# Designing a nanobody against Arabidopsis SKIP19

The target was the F-box protein SKIP19 from Arabidopsis thaliana.

Target sequence: MASSSSPPAAMEVGESTNWTELPPELTSAILHRLGAIEILENAQKVCRSWRRVCKDPSMWRKIDMHNLGDLDDMDYNLEIMCRHAVDRSQGGLVDIGIWYFGTVDLLNYIAHRSSNLRSLRLIRCSQITDDGFVEAVVKLPLEELELSYCSFSVESLRVVGQCCLNMKTLKLNKHPQKENDDDALAIAETMPKLRHLQLCGNGLSDTGLNAILDNCSNLEHLDLRRCFNVNLVGDLQKRCFESVKVVRHPNDSIHDIDIGSSEDEDPYDFSDIDLMSGDDDFEGYYDFSGASDFSDYDQFDF

Starting nanobody, numbered sequentially rather than by an antibody scheme: QVQLQESGGGLVQAGGSLRLSCAASGFEFDYYAMGWYRQAPGKEREFVATISSGGSTYYADSVKGRFTISRDNAKNTVYLQMNSLKPEDTAVYYCAADWGSEYEDYDYWGQGTQVTVSS

Folding the sequences together gives this model.
């Protein structure tokens, strides 16, 4: 297959800059800002130089599969694309994020090929069973786990904490829950090395929070937004601020969690929020992971 | 694990025909571009033909009009029908698969099958 020419695309920089002639290190810096979908469908097709950079396993150390959740409208299958991206990493994958399309089979594919995986983020992955999740992840050396709007049991969370002994970051985001300390107690029991904990919408009470503070002595960041069963006053408030560097309060804005996901992806779920109940702020429309996840993927517009 | 297994090579007289097959496993064949490359002794590997996941085909000038690439997604197989063969077509033929590739550095490669065209 011979290439005659590759016209400048939307990636053109400056007046007459030819993207195909950029130094490799500049090309790599630009391409590192793209998600896996953009790389595989567009960037690798620009020219031989870009293709070579896109095949470099170092480009696949972190895989971001962020998408809008409109899976039926795409010309490609995101699960199969994700498997290809994992293959490109050649065993060097350390961080992967999957929105919507995650399955037990995909998790097993990742776990089998990524023995050094440190960070796993699952957002709105409703097709993964508790047993499948646990089986796939218990042998991974995870230090960071995000489970946002996924319906995993407390027993699954406990088993993961018991097996992934170096857990440093946990994001466990849910729609606002009725009072229930089960998650908090499981975390306190199994994850004493946590430095960052995000529990947006969790049902924990002051009892659960005290258990976490008792057992997670290395905690530096604690995010309790939409934890409406915590009354962060008096002795408990003093304890939190003396023990933890950064604390987000139950009524603090969640703009950076939901809006970041909504702004770049359009808040398609606003109708779901309206349909769920009259208590939209507490039950229905916070469908998204933390703000850092969303800012990571919006570097370039293709 | 990904495997590409070529077959159908052999010895043929100039002017004759051969049909190569490549059976694929270990990946979702329908979503991949498939290609044929060849390498003659002492030469670099060269492009022969490619077929996209959507069925679009491209050919090297040296084989255009004589060779036809096709795919059968139900059998996970890509074919190369080679007609009007010349001694210059003598080479090891490799099957390759890639995610939408336009370039010779495909992600997956077969072991190759020998084609020898006698004058």
């Amino acid at each position: 297959m011979a290439s005659s020419s590759s016209p400048p695309a939307a990636m053109e920089v400056g007046e007459s800059t030819n993207w195909t002639e950029l130094p490799p290190e500049l090309t790599s810096a630009i391409l590192h800002r793209l998600g896996a979908i953009e790389i595989l469908e567009n960037a690798q097709k620009v020219c031989r130089s870009w293709r070579r950079v896109c095949k470099d396993p170092s480009m696949w150390r972190k895989i971001d599969m962020h998408n809008l959740g409109d899976l039926d409208d795409m010309d490609y299958n995101l699960e199969i694309m994700c498997r290809h991206a994992v293959d490109r990493s050649q065993g060097g994958l350390v961080d992967i994020g999957i929105w919507y399309f995650g399955t037990v089979d995909l998790l097993n594919y990742i776990a089998h090929r990524s023995s050094n995986l440190r960070s796993l983020r699952l957002i709105r992955c409703s097709q993964i069973t508790d047993d499948g999740f646990v089986e796939a992840v218990v042998k991974l050396p995870l230090e960071e786990l995000e489970l946002s709007y996924c319906s995993f049991s407390v027993e699954s969370l406990r088993v993961v904490g018991q097996c992934c002994l170096n857990m440093k970051t946990l994001k466990l985001n849910k729609h606002p829950q009725k009072e229930n300390d089960d998650d908090a107690l499981a975390i306190a029991e199994t994850m004493p090395k946590l430095r960052h904990l995000q529990l947006c919408g969790n049902g924990l009470s002051d009892t659960g929070l005290n258990a976490i503070l008792d057992n997670c002595s290395n905690l530096e960041h604690l995010d309790l937004r939409r934890c409406f069963n915590v009354n962060l006053v008096g002795d408990l408030q003093k304890r939190c601020f003396e023990s933890v560097k950064v604390v987000r309060h139950p009524n603090d804005s969640i703009h950076d969690i939901d809006i970041g996901s909504s702004e770049d992806e359009d808040p398609y779920d606003f109708s779901d929020i309206d349909l769920m109940s009259g208590d939209d702020d507490f039950e229905g429309y916070y469908d998204f992971s933390g703000a850092s996840d969303f800012s990571d993927y919006d570097q370039f517009d293709f | 694990q990904v495997q590409l297994q070529e077959s159908g090579g052999g010895l043929v007289q100039a002017g004759g025909s051969l049909r190569l097959s490549c059976a694929a496993s270990g990946f979702e064949f329908d979503y991949y571009a498939m290609g044929w490359y060849r390498q003659a002794p002492g030469k670099e590997r060269e492009f022969v033909a490619t077929i996209s996941s959507g069925g679009s085909t491209y050919y090297a000038d040296s084989v255009k009009g004589r060779f036809t690439i096709s795919r059968d997604n139900a059998k996970n197989t890509v074919y190369l029908q080679m007609n009007s063969l010349k001694p210059e077509d003598t080479a090891v033929y490799y099957c390759a698969a890639d995610w939408g590739s336009e370039y010779e550095d495909y992600d997956y490669w077969g072991q190759g099958t020998q084609v020898t065209v006698s004058s």

Every structure and every verdict on binding here came from computation, not from experiment.

## CDR1 and the target helix around I80

Round 1, F27Y + E28D, was predicted to destabilize the complex. Binder F27 had lacked a steady partner, and the tyrosine settled against target I80 and R83, while the shorter aspartate at 28 nearly lost touch with I80. The nanobody also shifted, and its D107 exchanged a salt bridge to target R51 for one to K55. The new packing apparently did not pay for the rearrangement. The starting design remained the template, meaning the best design so far, on which the next swaps were made.

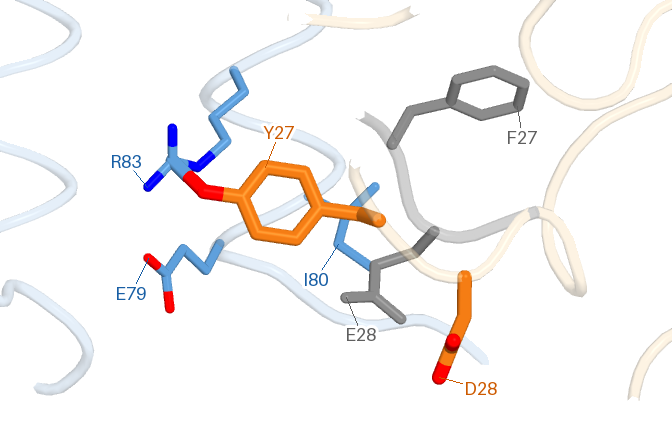
F27Y + E28D near target E79, I80 and R83, with the old binder laid onto the new pose, old side chains in gray, new ones in orange and target residues in blue. Each close-up shows one of several predicted models, with close polar atoms joined by dashes; the discussion ignores those that don't recur across predictions.

In round 2, E28T + S53E made the nanobody far less likely to bind, by the model. Binder E28 had rested on target I80, and binder S53 had held no stable contact. The variant could not be placed reliably, so there were no new contacts to show which swap was responsible.

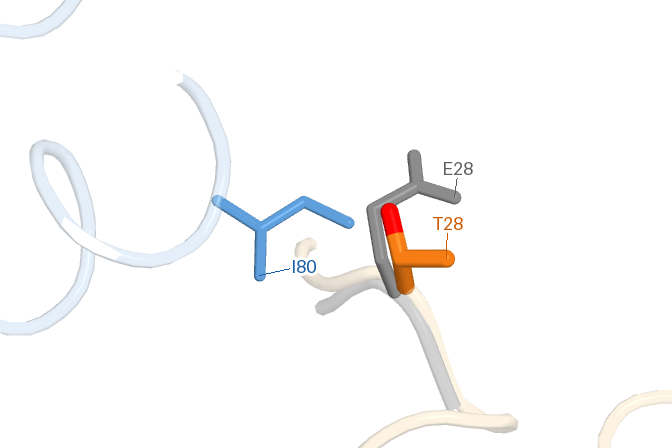
E28T beside target I80.

With Y31Q + Y32Q + E104T in round 3, the modelled interface deteriorated severely, again leaving no trustworthy pose. Binder Y31 had covered target N77 and I80, Y32 had packed and hydrogen-bonded with target H84, and E104 had paired with target R48. Glutamine can form hydrogen bonds but lacks tyrosine's broad, flat face. Lost packing was therefore a plausible cause, though it could not be separated from the lost charge.

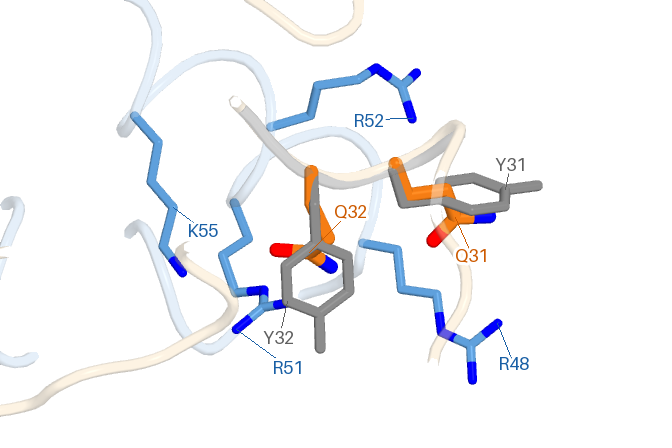
Y31Q + Y32Q with target R48, R51, R52 and K55, the old binder laid onto the new pose.

## Charged target residues facing the loops

Round 4 combined F27R + G100D + E102S and was predicted to stabilize the complex greatly. Unlike the phenylalanine, binder R27 lay along target I80 and R83, formed a salt bridge with D87 and hydrogen-bonded to Y109. Arginine suits such a site because its long stem can pack while its charged tip reaches polar partners.

In CDR3, G100 had only grazed target K45, whereas D100 packed against it and engaged target R51 through a salt bridge and a backbone hydrogen bond. Binder S102 just brushed target K45. The pose moved, bringing binder D98 to target H84 and R88 and taking binder E28 off target I80. Better charge matching in both loops was the likely explanation, although no swap was isolated. All three entered the template.

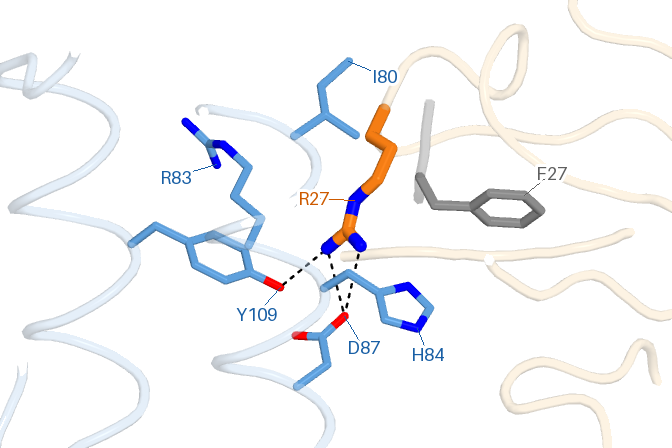
F27R among target I80, R83, H84, D87 and Y109.

After S53R + Y58N + E104D in round 5, the modelled interface improved. None of these positions had a steady contact in the template. With another shift in pose, binder R53 reached from CDR2 to target E41, and binder D104 paired with target R48, while N58 stayed unengaged. The new salt bridges seemed the likeliest source of the gain, and this design became the template.

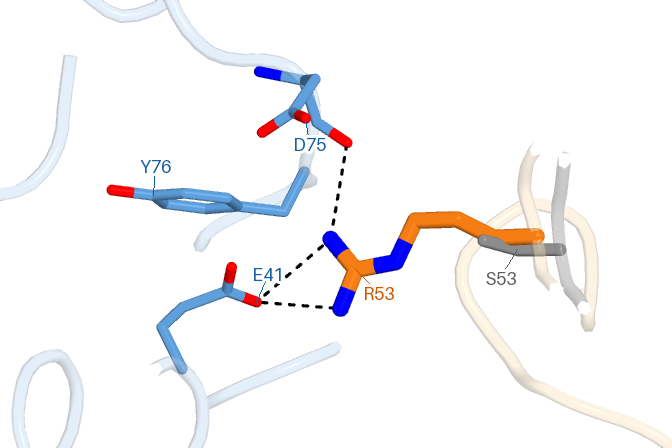
S53R with target E41, D75 and Y76.

Round 6, R53K + D105W, left the nanobody less likely to bind, by the model. The lysine kept the positive charge but abandoned target E41 for the backbone of D75 and for S292 and F294 in the target's tail, as the pose changed. Binder D105 had held target R51 by a salt bridge, packing and a backbone hydrogen bond, but the tryptophan kept only the contacts with target K55. The tail contacts seemed a poor exchange for those charge pairs, and the swaps were dropped.

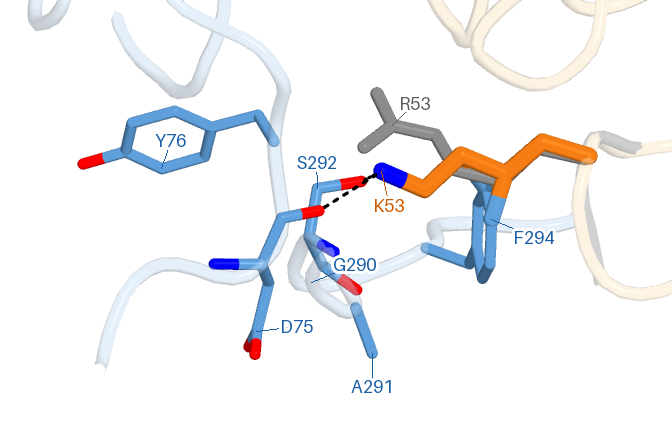
R53K near target D75, Y76, S292 and F294, the old binder laid onto the new pose.

## CDR3 and the target surface around R48 and H84

Round 7 brought G26E + D104E + Y106F, and the modelled interface was about as good as before. Binder position 26 found no partner, E104 paired with target R48 as the aspartate had, and F106 skimmed target R51 and K55 just like the tyrosine. Neither the acid's length nor the ring's hydroxyl appeared to matter much. The template was unchanged.

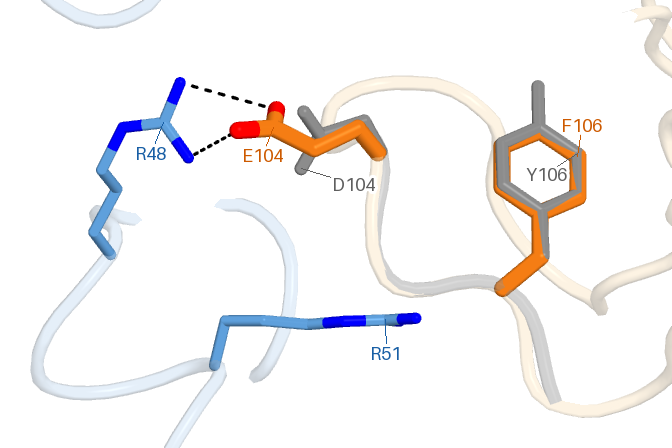
D104E + Y106F beside target R48 and R51.

In round 8, G26E + Y103W + D104E was predicted to leave stability about the same. Binder W103 covered target K45, C47, R48 and R51 as the tyrosine had, but hydrogen-bonded to the backbone of Q44 instead of C47 and R48. Binder E26 and E104 had no steady partners. Position 103 seemed to accept another large aromatic, but nothing was carried forward.

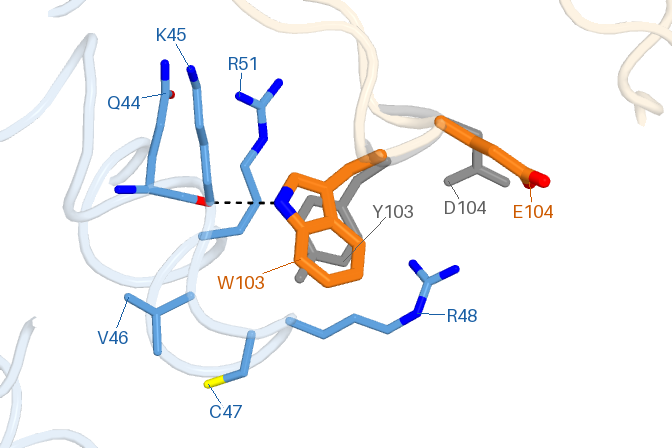
Y103W + D104E with target Q44, K45, C47, R48 and R51.

Y32I + W99R, in round 9, made binding far less likely by the model, and no dependable pose emerged. Binder W99 had nestled among target L40, Y76, I80, M81 and H84 while hydrogen-bonding to E41, and binder Y32 had leaned on target I80 and H84. Putting a charge into that largely hydrophobic pocket was probably costly, though losing the ring at 32 may also have hurt.

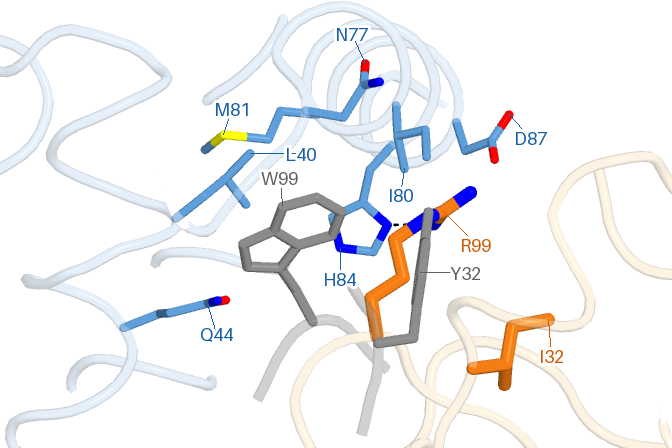
Y32I + W99R with target L40, Q44, I80, M81 and H84.

Round 10 tried S102P + D104E + Y106F, and the modelled interface improved. Binder P102 packed against target K45, which the serine had hardly reached, although binder D100 lost its own packing on target Q44 and K45. E104 retained the salt bridge to target R48, and F106 stayed peripheral. Those two swaps had changed little alongside G26E in round 7, which pointed toward the proline. Its ring offers a nonpolar surface and restricts the backbone, possibly steadying the loop. All three swaps joined the template.

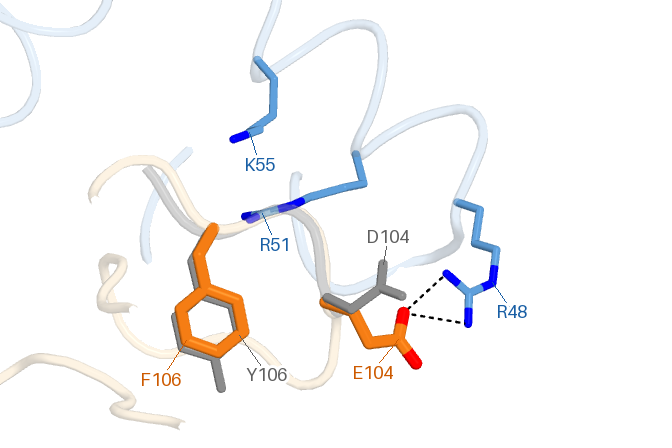
D104E + Y106F near target R48, R51 and K55.

## The edge of CDR1 and the contacts around target R51

Round 11, G26E + D30S, made no appreciable difference to predicted stability and was not kept. This time binder E26 formed a salt bridge with target R83 and touched Y109, while position 30 remained out of contact. Elsewhere, binder E104 lost its pairing with target R48, so gains and losses may have cancelled.

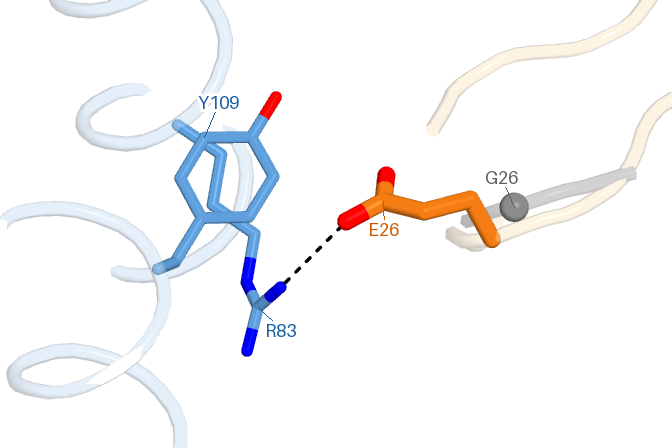
G26E beside target R83 and Y109.

With R53W + S101H + P102E in round 12, the modelled interface deteriorated. Binder H101 gained packing and a hydrogen bond at target R51, which the serine had only grazed. However, W53 gave up the salt bridge to target E41, E102 gave up the packing on target K45, and neither found a replacement. Binder Y31 also came off target N77 and I80. These losses probably outweighed whatever the histidine offered.

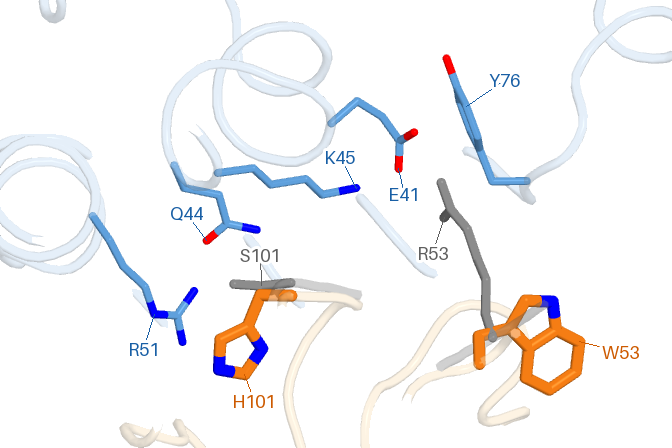
R53W + S101H with target E41, Q44, K45, R51 and Y76.

Round 13, W99Y + P102D + Y103W + D107Y, was predicted to destabilize the complex severely. Binder Y99 still hydrogen-bonded to target E41, but the smaller ring no longer reached Y76 or I80. Both D102 and W103 lost their hold on target K45. Binder Y107 lay against target D87 and R88, but a neutral ring could not preserve the aspartate's salt bridges to K55 and R88. Since Y103W had been tolerated earlier, suspicion fell mainly on the other swaps, without singling one out.

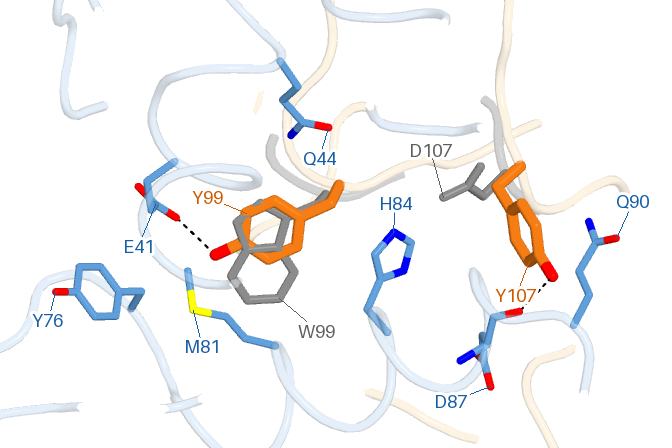
W99Y + D107Y among target E41, Q44, Y76, M81, H84 and D87.

In round 14, G26E + D30K + G54S + S101T made the nanobody slightly more likely to bind, by the model. Binder E26 again paired with target R83, while K30 and S54 made no lasting contact. T101 packed and hydrogen-bonded with target R51, a reasonable fit for a residue that keeps serine's hydroxyl and adds a methyl group. Given the neutral result with G26E in round 11, the threonine was a plausible contributor to the small gain. All four swaps passed into the template.

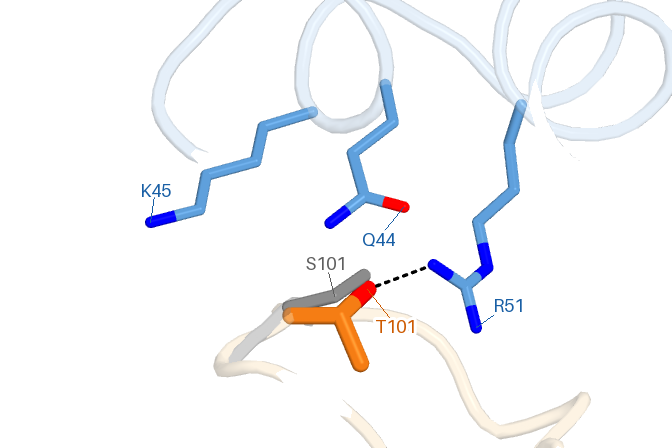
S101T near target Q44, K45 and R51.

Round 15 introduced T101E + F106Q + D107E, and the modelled interface deteriorated sharply. Despite its complementary charge, binder E101 hardly reached target R51, losing the threonine's packing and hydrogen bond. Q106 remained marginal. Binder E107 kept the bonds to target H84 and R88 but no longer formed a salt bridge with K55. CDR1 suffered too, with E26 losing target R83 and R27 lifting off target I80 and R83. The longer acids may have disturbed the fit across the interface, suggesting that geometry mattered as well as charge.

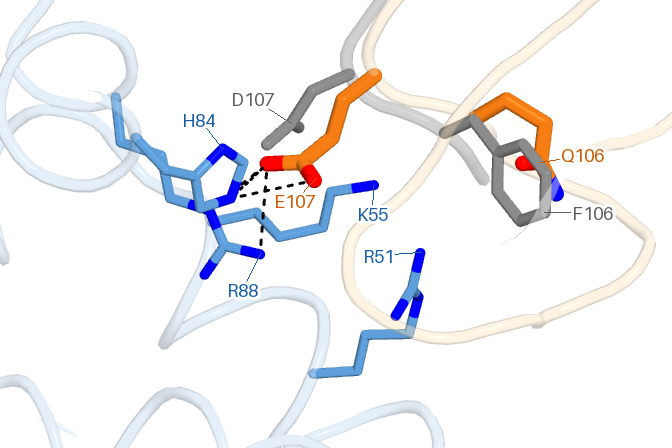
F106Q + D107E with target R51, K55, H84 and R88.

## The rim and the centre of the interface

S52T + E104D, in round 16, left the nanobody about as likely to bind, by the model. Binder position 52 had no steady contact with either side chain, and D104 preserved the salt bridge to target R48. Once more the two acids looked interchangeable at 104, and the template stood.

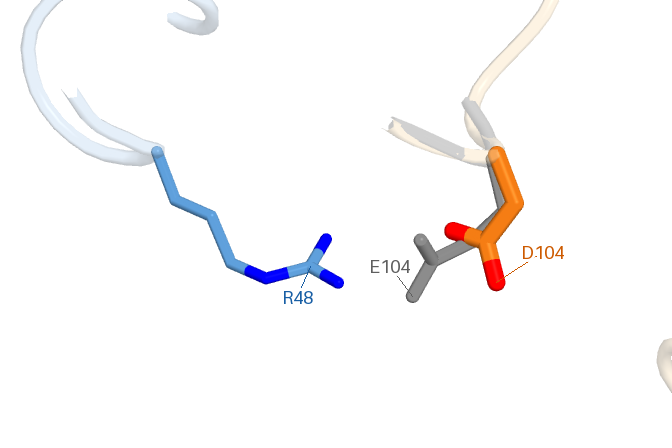
E104D beside target R48.

Round 17, R27S + E28R + S52T, was predicted to destabilize the complex. In effect the arginine moved one place along CDR1. Binder R28 took over the contacts with target I80, D87 and Y109, while S27 scarcely touched I80 and T52 stayed unengaged. The new arginine, however, sat close to the like charge of target R83, and binder E26 lost its salt bridge to that residue. Binder W99 also lost contact with target Y76. Reaching the same partners from a different position apparently came at a price.

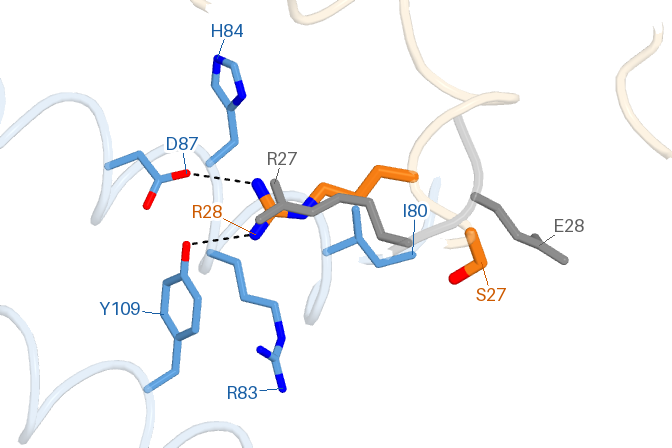
R27S + E28R near target I80, R83, H84, D87 and Y109, the old binder laid onto the new pose.

Round 18 tested W99R alone, which made binding far less likely by the model. The tryptophan had packed against target L40, Y76, I80, M81 and H84, and with arginine the nanobody had no reliable placement. This swap was therefore enough to produce a collapse like that of round 9, leaving the effect of Y32I unknown. Even with target E41 nearby, a flexible cation seemed unable to replace the broad indole ring.

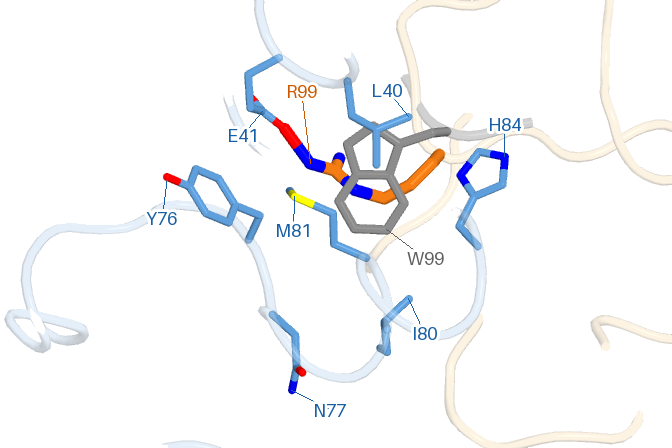
W99R with target L40, E41, Y76, I80, M81 and H84.

In round 19, K30D + S54G left the modelled interface essentially unchanged, and the template was retained. Both swaps restored starting residues, and neither position held the target steadily before or after. This suggested that the slight gain in round 14 had come from S101T, G26E or the two together.

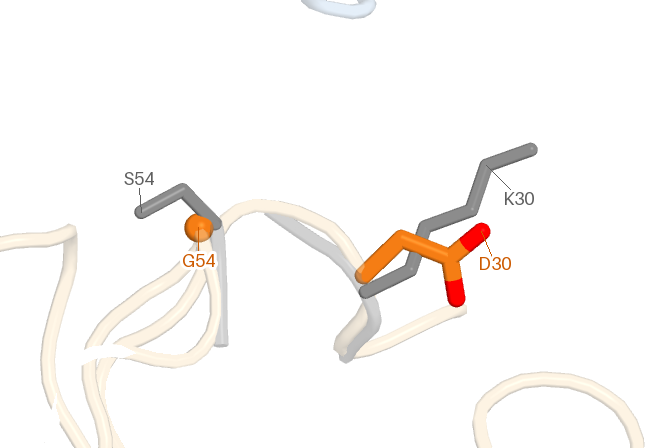
K30D + S54G, with no target residue close enough to be drawn.

## The whole interface

The best design was the template from round 14, which had a confidently modelled interface and was far more likely to bind than the start, by the model. It carried G26E + F27R + D30K + S53R + G54S + Y58N + G100D + S101T + E102P + Y106F, with position 104 back at its original glutamate.

Final sequence: QVQLQESGGGLVQAGGSLRLSCAASEREFKYYAMGWYRQAPGKEREFVATISRSGSTNYADSVKGRFTISRDNAKNTVYLQMNSLKPEDTAVYYCAADWDTPYEDFDYWGQGTQVTVSS

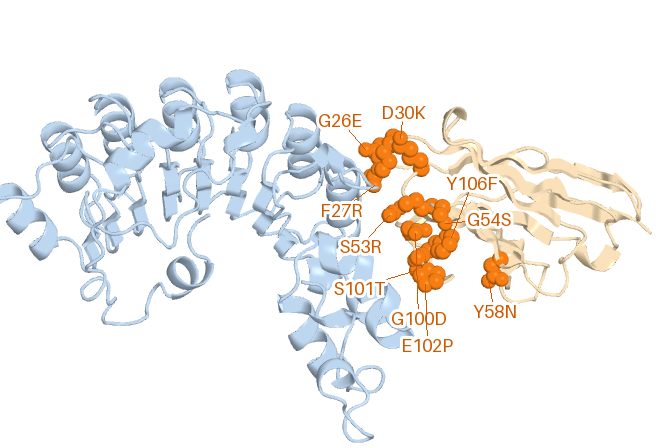
The whole final complex, with the target in pale blue, the binder in pale orange and side chains that differ from the start as orange spheres.

The predictions favored an aromatic core surrounded by well-placed charges. The clearest requirement was tryptophan at binder 99, in the pocket formed by target L40, Y76, I80, M81 and H84. Binder Y31, Y32 and Y108 covered the neighbouring surface around target I80 and H84, and a large aromatic at binder 103 lay across target K45, C47, R48 and R51.

Around that core, the favored designs presented CDR3 acids to target K45, R48, R51, K55 and R88, with aspartates at binder 98, 100, 105 and 107 and either acid at 104. Arginines at binder 27 and 53 met target D87 and E41, respectively. Proline at binder 102 and, more tentatively, threonine at 101 added close packing, and glutamate at 26 could pair with target R83. Most of these preferences were inferred from grouped swaps, while binder 30, 52 and 54 seemed indifferent to the changes tried.

The predictions disfavored arginine at binder 99 most directly. They also went against designs that removed the CDR1 tyrosines, displaced the arginine at 27 or 53, or put larger side chains in place of D105 or D107.